Biochemist: The target is a phage gp6-like head-tail connector protein from Clostridium: MNDEELLKEVREYLRANEEDNQEIQSLINAAKAILTKSGAKEDIENPQYVLCIKLITSQFYEKRMPASSNVNKSFVLSLNSLITQLSR

The starting binder is a nanobody: QVQLQESGGGLVQPGGSLRLSCAASGFPLIDYTTYWVRQAPGEGREWVSVIVDSRGETYYADSVKGRFTIARDNVKNTLYLLMDSLKSDDTAVYYCAALILSLKRFIVSEHWGQGTQVTVSS

Backbone model:
């Protein structure tokens, strides 16, 4: 997988249009930085790493009022499990 | 106890400038990814800017790139958003937020402030 293919996969995950490519690329870059700060090695060939990118970008891309902490807890638990697998 | 408190919003003319502040307590900001999100009346939330660490890995939404600057003062434990060349489209409630992902501690945690209103009107 290369960066252009990653952008396409993330865009499809977000159900977004190509007119949003620049915004989505910025979110991908932010998600990569967040994961690196958390201790994950960048590996776009790893489907679990790519899923973490998708989850983080979707959190920023959604245009909704922030939900209560309860909704975020389910998202947090799912993401934490995936990050744990990546740090092995 | 984790708390985020935004301040610095207000009424400003188009082309004007504003500095938003977000004071953090209960945790050092350097341990978190910190960011700004905004919500215009009747709209969904829109991310604005993210700072990942103290060395200035920063990211901006296309709508604000070149006009807004995110900054962090780790001594004052305060996040800033410096807004220049403001437009009516920038009118929104601005929220600061902090996210921690800790692989060693298996923690993902997110905190939000209550928001500060920015109104850009002629």
């Amino acid at each position: 997988m290369n960066d252009e293919e990653l952008l396409k996969e993330v865009r499809e995950y977000l159900r977004a249009n190509e007119e949003d490519n620049q915004e989505i690329q910025s979110l991908i870059n932010a998600a990569k930085a967040i994961l690196t700060k958390s201790g994950a090695k960048e590996d776009i060939e790893n489907p679990q790493y790519v899923l973490c990118i998708k989850l983080i970008t979707s959190q920023f891309y959604e245009k909704r009022m922030p939900a209560s902490s309860n909704v975020n807890k389910s998202f947090v638990l799912s993401l934490n499990s995936l990050i744990t697998q990546l740090s092995r | 106890q984790v708390q985020l408190q935004e301040s610095g919003g207000g009424l400003v003319q188009p082309g004007g400038s504003l500095r938003l502040s977000c004071a953090a307590s209960g945790f050092p900001l350097i341990d978190y990814t910190t960011y700004w999100v905004r919500q215009a009346p009747g709209e969904g939330r829109e991310w604005v800017s993210v700072i990942v660490d103290s060395r200035g890995e920063t990211y901006y939404a296309d709508s604000v790139k070149g006009r807004f600057t995110i900054a962090r003062d780790n001594v004052k434990n305060t996040l800033y958003l410096l807004m220049d060349s403001l437009k009516s489209d920038d009118t929104a409630v601005y929220y600061c937020a902090a996210l921690i992902l800790s692989l060693k501690r298996f923690i993902v945690s997110e905190h939000w402030g209550q928001g500060t209103q920015v109104t850009v009107s002629s």

Where do they meet?

Structural biologist: Mostly on the target's helices. Numbering each chain sequentially, without an antibody scheme, binder Y35, W47 and V50 gather around target F60, while T33, V52 and L99 cover target I34. CDR3 extends across target S38 and the V76 to S87 stretch. All structures and outcomes here are computed, with no experimental confirmation.

Biochemist: Call the best design so far the reference. Is V108T a stronger or weaker binder than our starting reference?

Structural biologist: Weaker, by prediction. In CDR3, V108 rests against target V76, L79 and N80. Threonine yields no reliable pose; its hydroxyl may suit this largely nonpolar patch poorly.

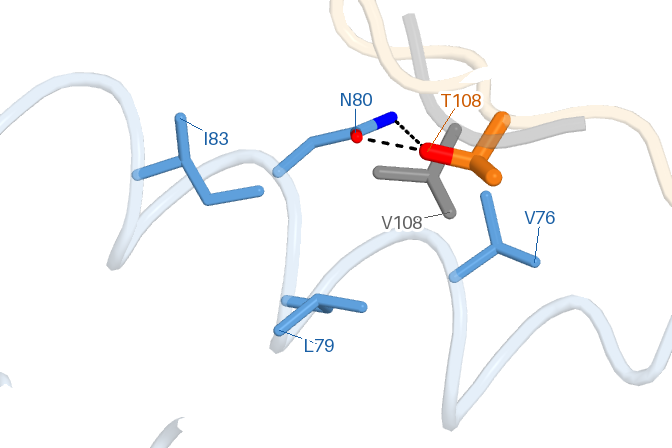
V108T, with the old side chain gray, the new one orange, and target V76, L79, N80 and I83 blue. Here and below, any dashes link polar atoms that lie close in one sampled model; the text follows the consensus of the predictions, so the two can differ.

Biochemist: True or false: L103N binds less tightly than the reference.

Structural biologist: True, as modelled. This CDR3 leucine contacts target S38, G39, A40, I83 and S87. Asparagine leaves the binding arrangement uncertain, perhaps because an amide cannot replace that hydrophobic packing.

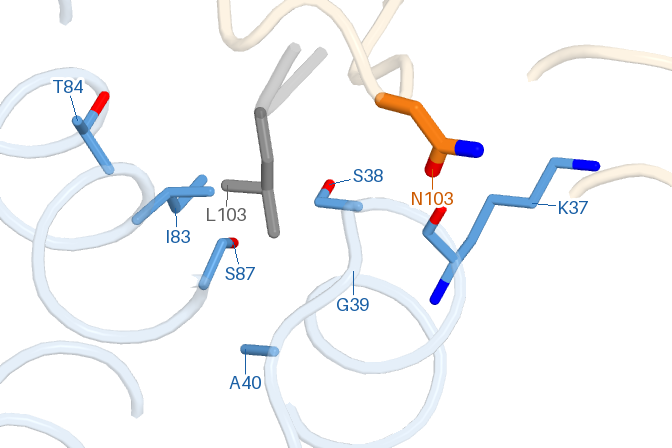
L103N beside target K37, S38, G39, A40, I83, T84 and S87.

Biochemist: How would you characterise L103M?

Structural biologist: Very favourable: predicted binding improves greatly, making this the reference. Methionine keeps leucine's partners, reaches target L86 and forms a backbone-to-backbone hydrogen bond with target S38. Its flexible, nonpolar chain probably fits better. Binder Y59 also gains a hydrogen bond to the target's N29 backbone.

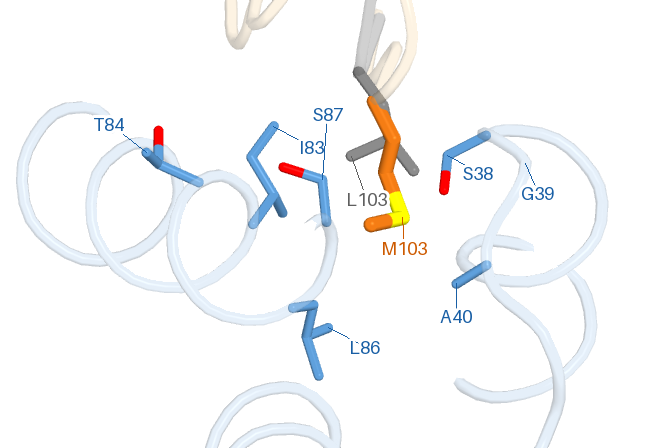
L103M among target S38, G39, A40, I83, T84, L86 and S87.

Biochemist: If the reference acquires S102Y, which way does binding move?

Structural biologist: Sharply downward, the prediction says. S102 in CDR3 only grazes target S38 and I83. Tyrosine may crowd the loop, though there is no dependable structure to show it.

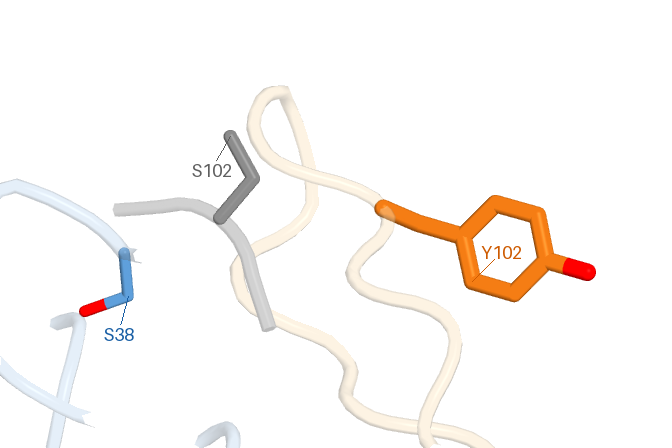
S102Y overlaid on the earlier pose, near target S38.

Biochemist: What does V108I do to the interaction?

Structural biologist: It is predicted to loosen it greatly, leaving no convincing pose. Isoleucine is still hydrophobic, so I suspect there is little spare room against target V76, L79 and N80.

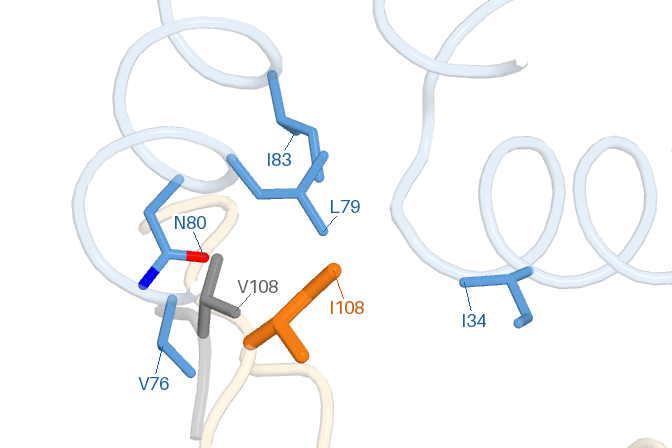
V108I with target I34, V76, L79, N80 and I83.

Biochemist: Does Y35V/E57W retain, exceed or fall short of the reference's binding?

Structural biologist: It falls far short in the prediction. Y35 in CDR1 leans on target F60, and E57 in CDR2 brushes target A33. The variant cannot be placed reliably, and lost aromatic packing, added bulk or both could be responsible.

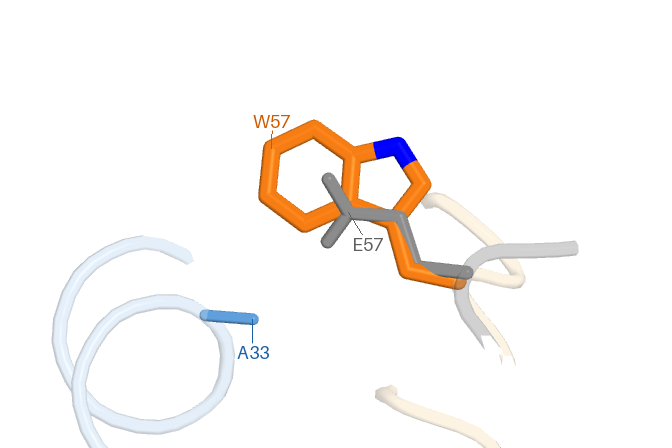
E57W overlaid on the earlier pose, near target A33.

Biochemist: With M103 in place, is V108T stronger or weaker than the reference?

Structural biologist: Much weaker, as computed, again without a trustworthy pose. Methionine apparently cannot compensate for a polar group facing target V76 and L79.

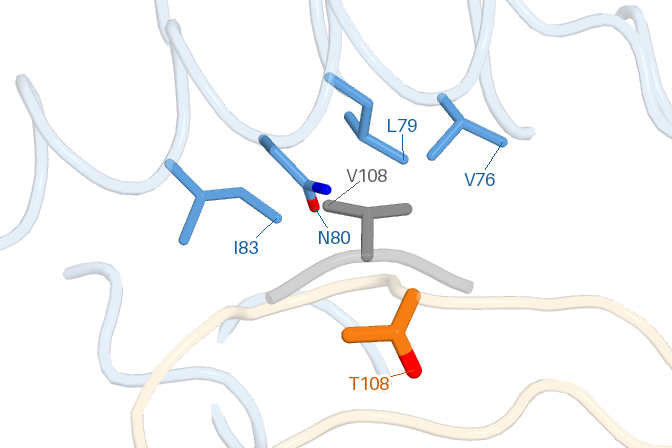
V108T beside target V76, L79, N80 and I83.

Biochemist: Is it true that E110L binds less tightly than the reference?

Structural biologist: Yes, predicted binding is far weaker. E110 in CDR3 hydrogen-bonds to target Q59. Leucine's placement is unresolved, but a purely nonpolar side chain may be unwelcome beside that amide.

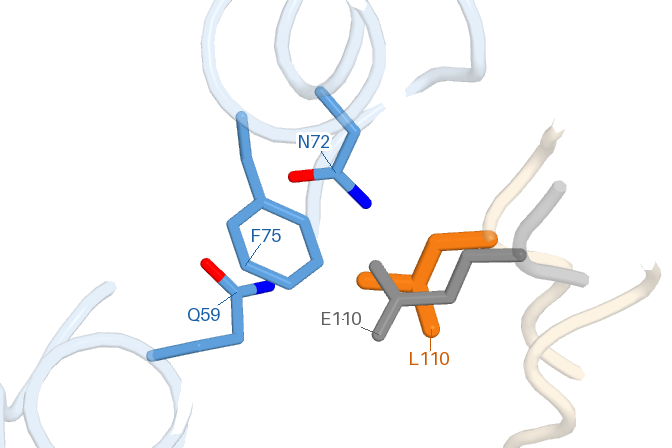
E110L overlaid on the earlier pose, with target Q59, N72 and F75.

Biochemist: What is the effect of Y35L/Y59W?

Structural biologist: Unfavourable: modelled binding suffers badly. Binder Y35 contacts target F60, while Y59 in CDR2 lies along target N29, A30 and A33 and bonds to the N29 backbone. With both tyrosines replaced and no firm pose, I cannot apportion blame.

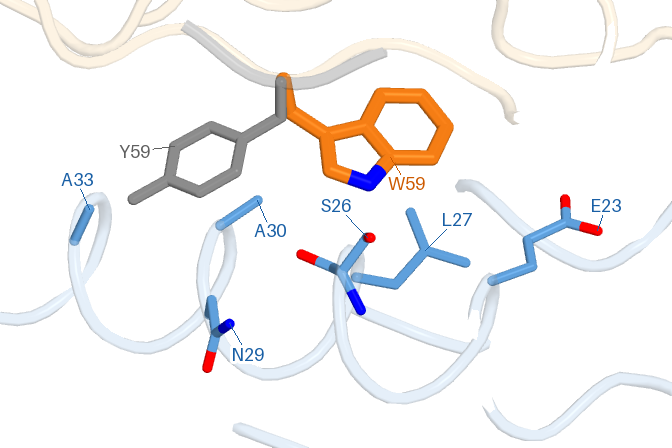
Y59W overlaid on the earlier pose, with target E23, S26, L27, N29, A30 and A33.

Biochemist: Suppose the reference takes T33V. Where does binding go?

Structural biologist: Steeply down, by prediction. This CDR1 position keeps target I34 and adds target K37, but binder Y59 loses its hydrogen bond to the target's N29 backbone. The threonine hydroxyl may support the local shape; the contacts alone hardly explain so large a drop.

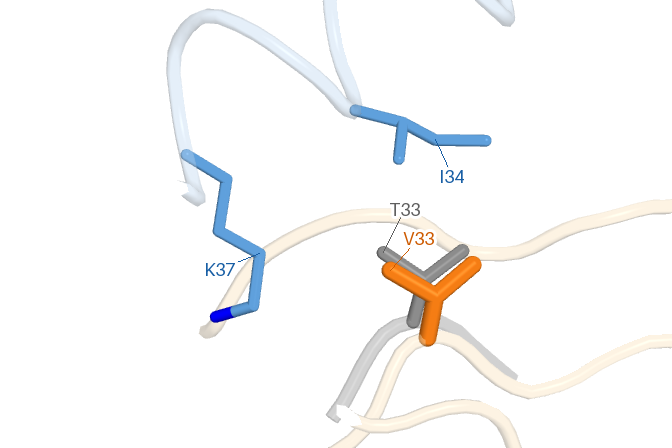
T33V next to target I34 and K37.

Biochemist: What happens to the interaction with D31Y?

Structural biologist: It is expected to loosen greatly. D31 in CDR1 only skims target K37, and the tyrosine design has no credible pose. Losing a negative charge near lysine could matter, as could the larger ring.

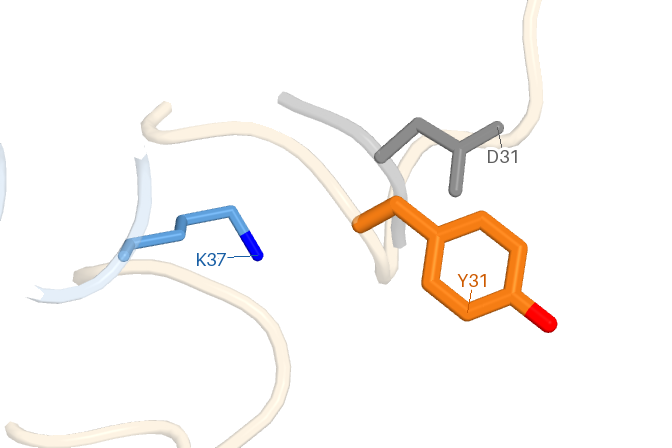
D31Y overlaid on the earlier pose, near target K37.

Biochemist: Does V108H match, beat or trail the reference?

Structural biologist: It trails far behind in predicted binding, so the reference still carries only L103M. The complex is poorly defined; histidine is probably too bulky and polar for valine's place against target V76, L79 and N80.

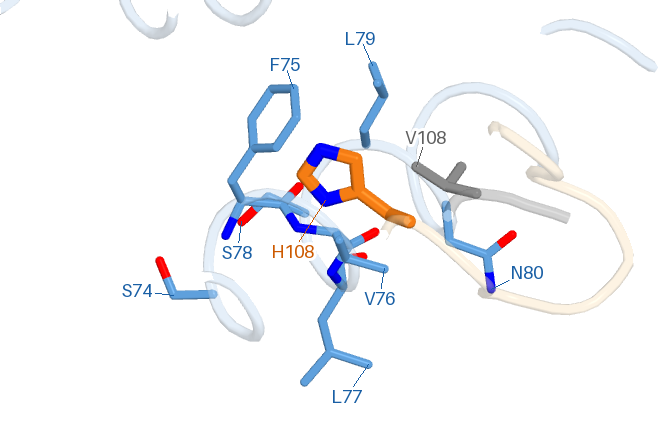
V108H overlaid on the earlier pose, with target S74 through N80.

Biochemist: Which describes F106L better, stronger or weaker?

Structural biologist: Stronger, as predicted, and it joins the reference. In CDR3, phenylalanine's packing against target T84 and S87 gives way to a hydrogen bond from leucine's backbone to target N80. Binder E110 also gains one to the target's N72 backbone. The smaller side chain may let the loop settle differently.

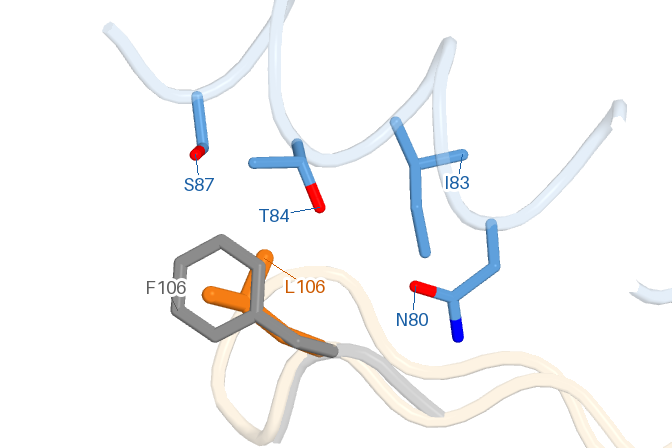
F106L with target N80, I83, T84 and S87.

Biochemist: True or false: T34M/I100R binds less tightly than the reference.

Structural biologist: False; it is modelled to bind more tightly, and both mutations carry forward. Neither binder position, 34 in CDR1 or 100 in CDR3, touches the target consistently before or after. Binder Q39 loses contact with target P66, and E110 loses its bond to target N72. The contacts don't explain the gain, and neither mutation can be credited alone.

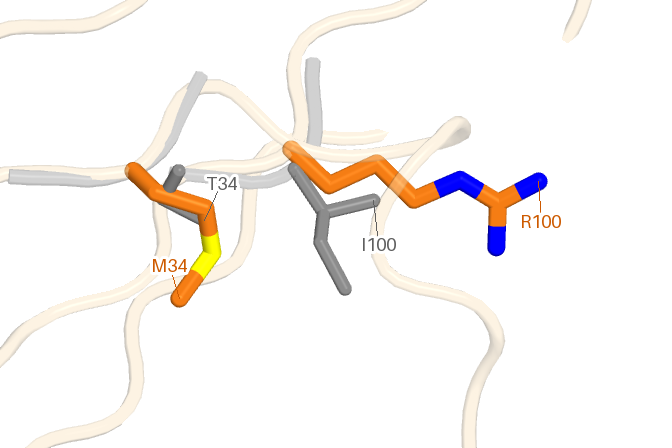
T34M/I100R, with no target residue close enough to draw.

Biochemist: How would you describe the effect of I107T?

Structural biologist: Neutral: predicted binding is about the same, so I107 stays. Either residue at this CDR3 position makes only glancing contact with target N80 and I83, which may explain the tolerance. Binder Q39 regains target P66, and binder L101 trades target I83 for I34.

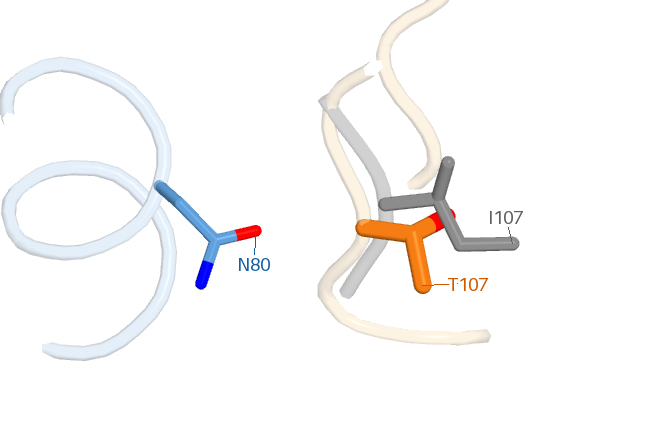
I107T near target N80.

Biochemist: Were the reference to acquire M103F, which way would binding move?

Structural biologist: Downward, according to the prediction. Phenylalanine keeps the backbone bond with target S38 and adds target L35, but gives up target S87. Binder Y59 also loses its bond to target N29. A rigid ring may adapt to this site less well than methionine.

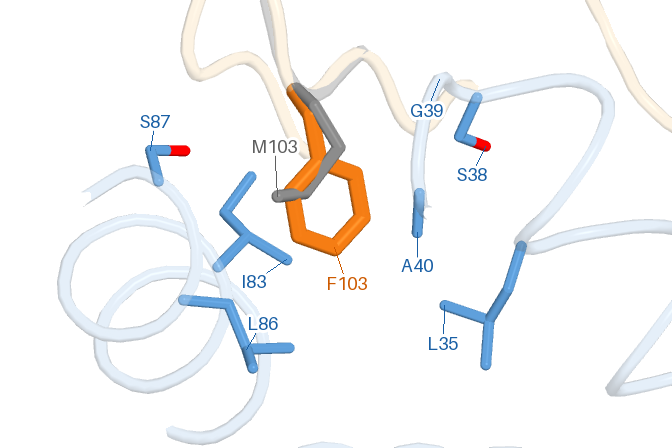
M103F among target L35, S38, G39, A40, I83, L86 and S87.

Biochemist: What does E110Q do to the interaction?

Structural biologist: Nothing notable; the modelled interaction holds, and E110 stays. Glutamine rests against target F75 instead of bonding to target Q59. Given leucine's result, polarity or shape seems to matter more than the charge or that particular bond.

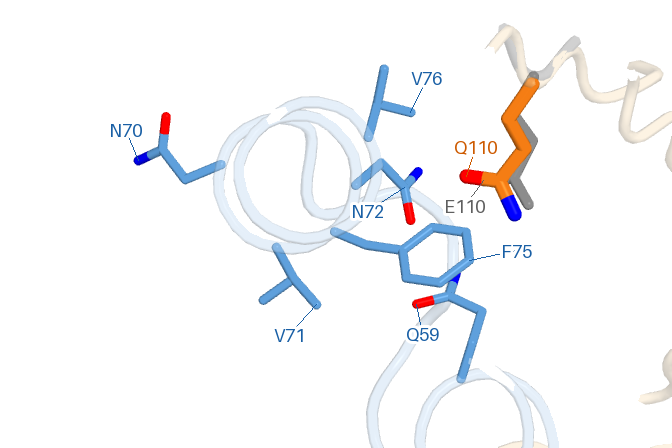
E110Q with target Q59, N70, V71, N72, F75 and V76.

Biochemist: Which design is best overall?

Structural biologist: T34M/I100R/L103M/F106L, predicted to bind far better than the start, with a confidently modelled interface: QVQLQESGGGLVQPGGSLRLSCAASGFPLIDYTMYWVRQAPGEGREWVSVIVDSRGETYYADSVKGRFTIARDNVKNTLYLLMDSLKSDDTAVYYCAALRLSMKRLIVSEHWGQGTQVTVSS

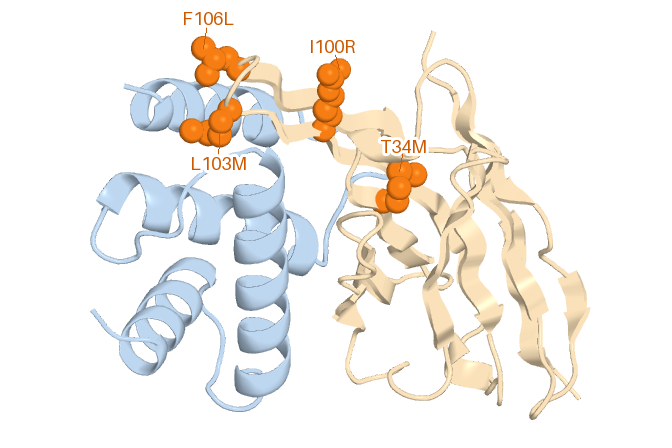
The final complex, with the target pale blue, the binder pale orange, and side chains that differ from the start as orange spheres.

Biochemist: What does this target want from a binder?

Structural biologist: The predictions favour closely fitted nonpolar side chains in CDR3. Flexible methionine suits binder position 103, spanning target S38 to A40 and I83, L86 and S87. Valine suits 108, against target V76 and L79. Leucine is preferred over phenylalanine at 106, and 110 accepts polar glutamate or glutamine. M34 and R100 are favoured as a pair, presumably indirectly.

Aromatics carry much of the remaining interface: binder Y35 and W47 meet target F60, and Y59 lies along target N29, A30 and A33, although no mutation isolates their contributions.

The predictions argue against polar or larger residues at binder position 108, asparagine or phenylalanine at 103, leucine at 110 and valine at 33. They also disfavour tyrosine at 31 and 102, so a residue with little target contact is not necessarily free to change.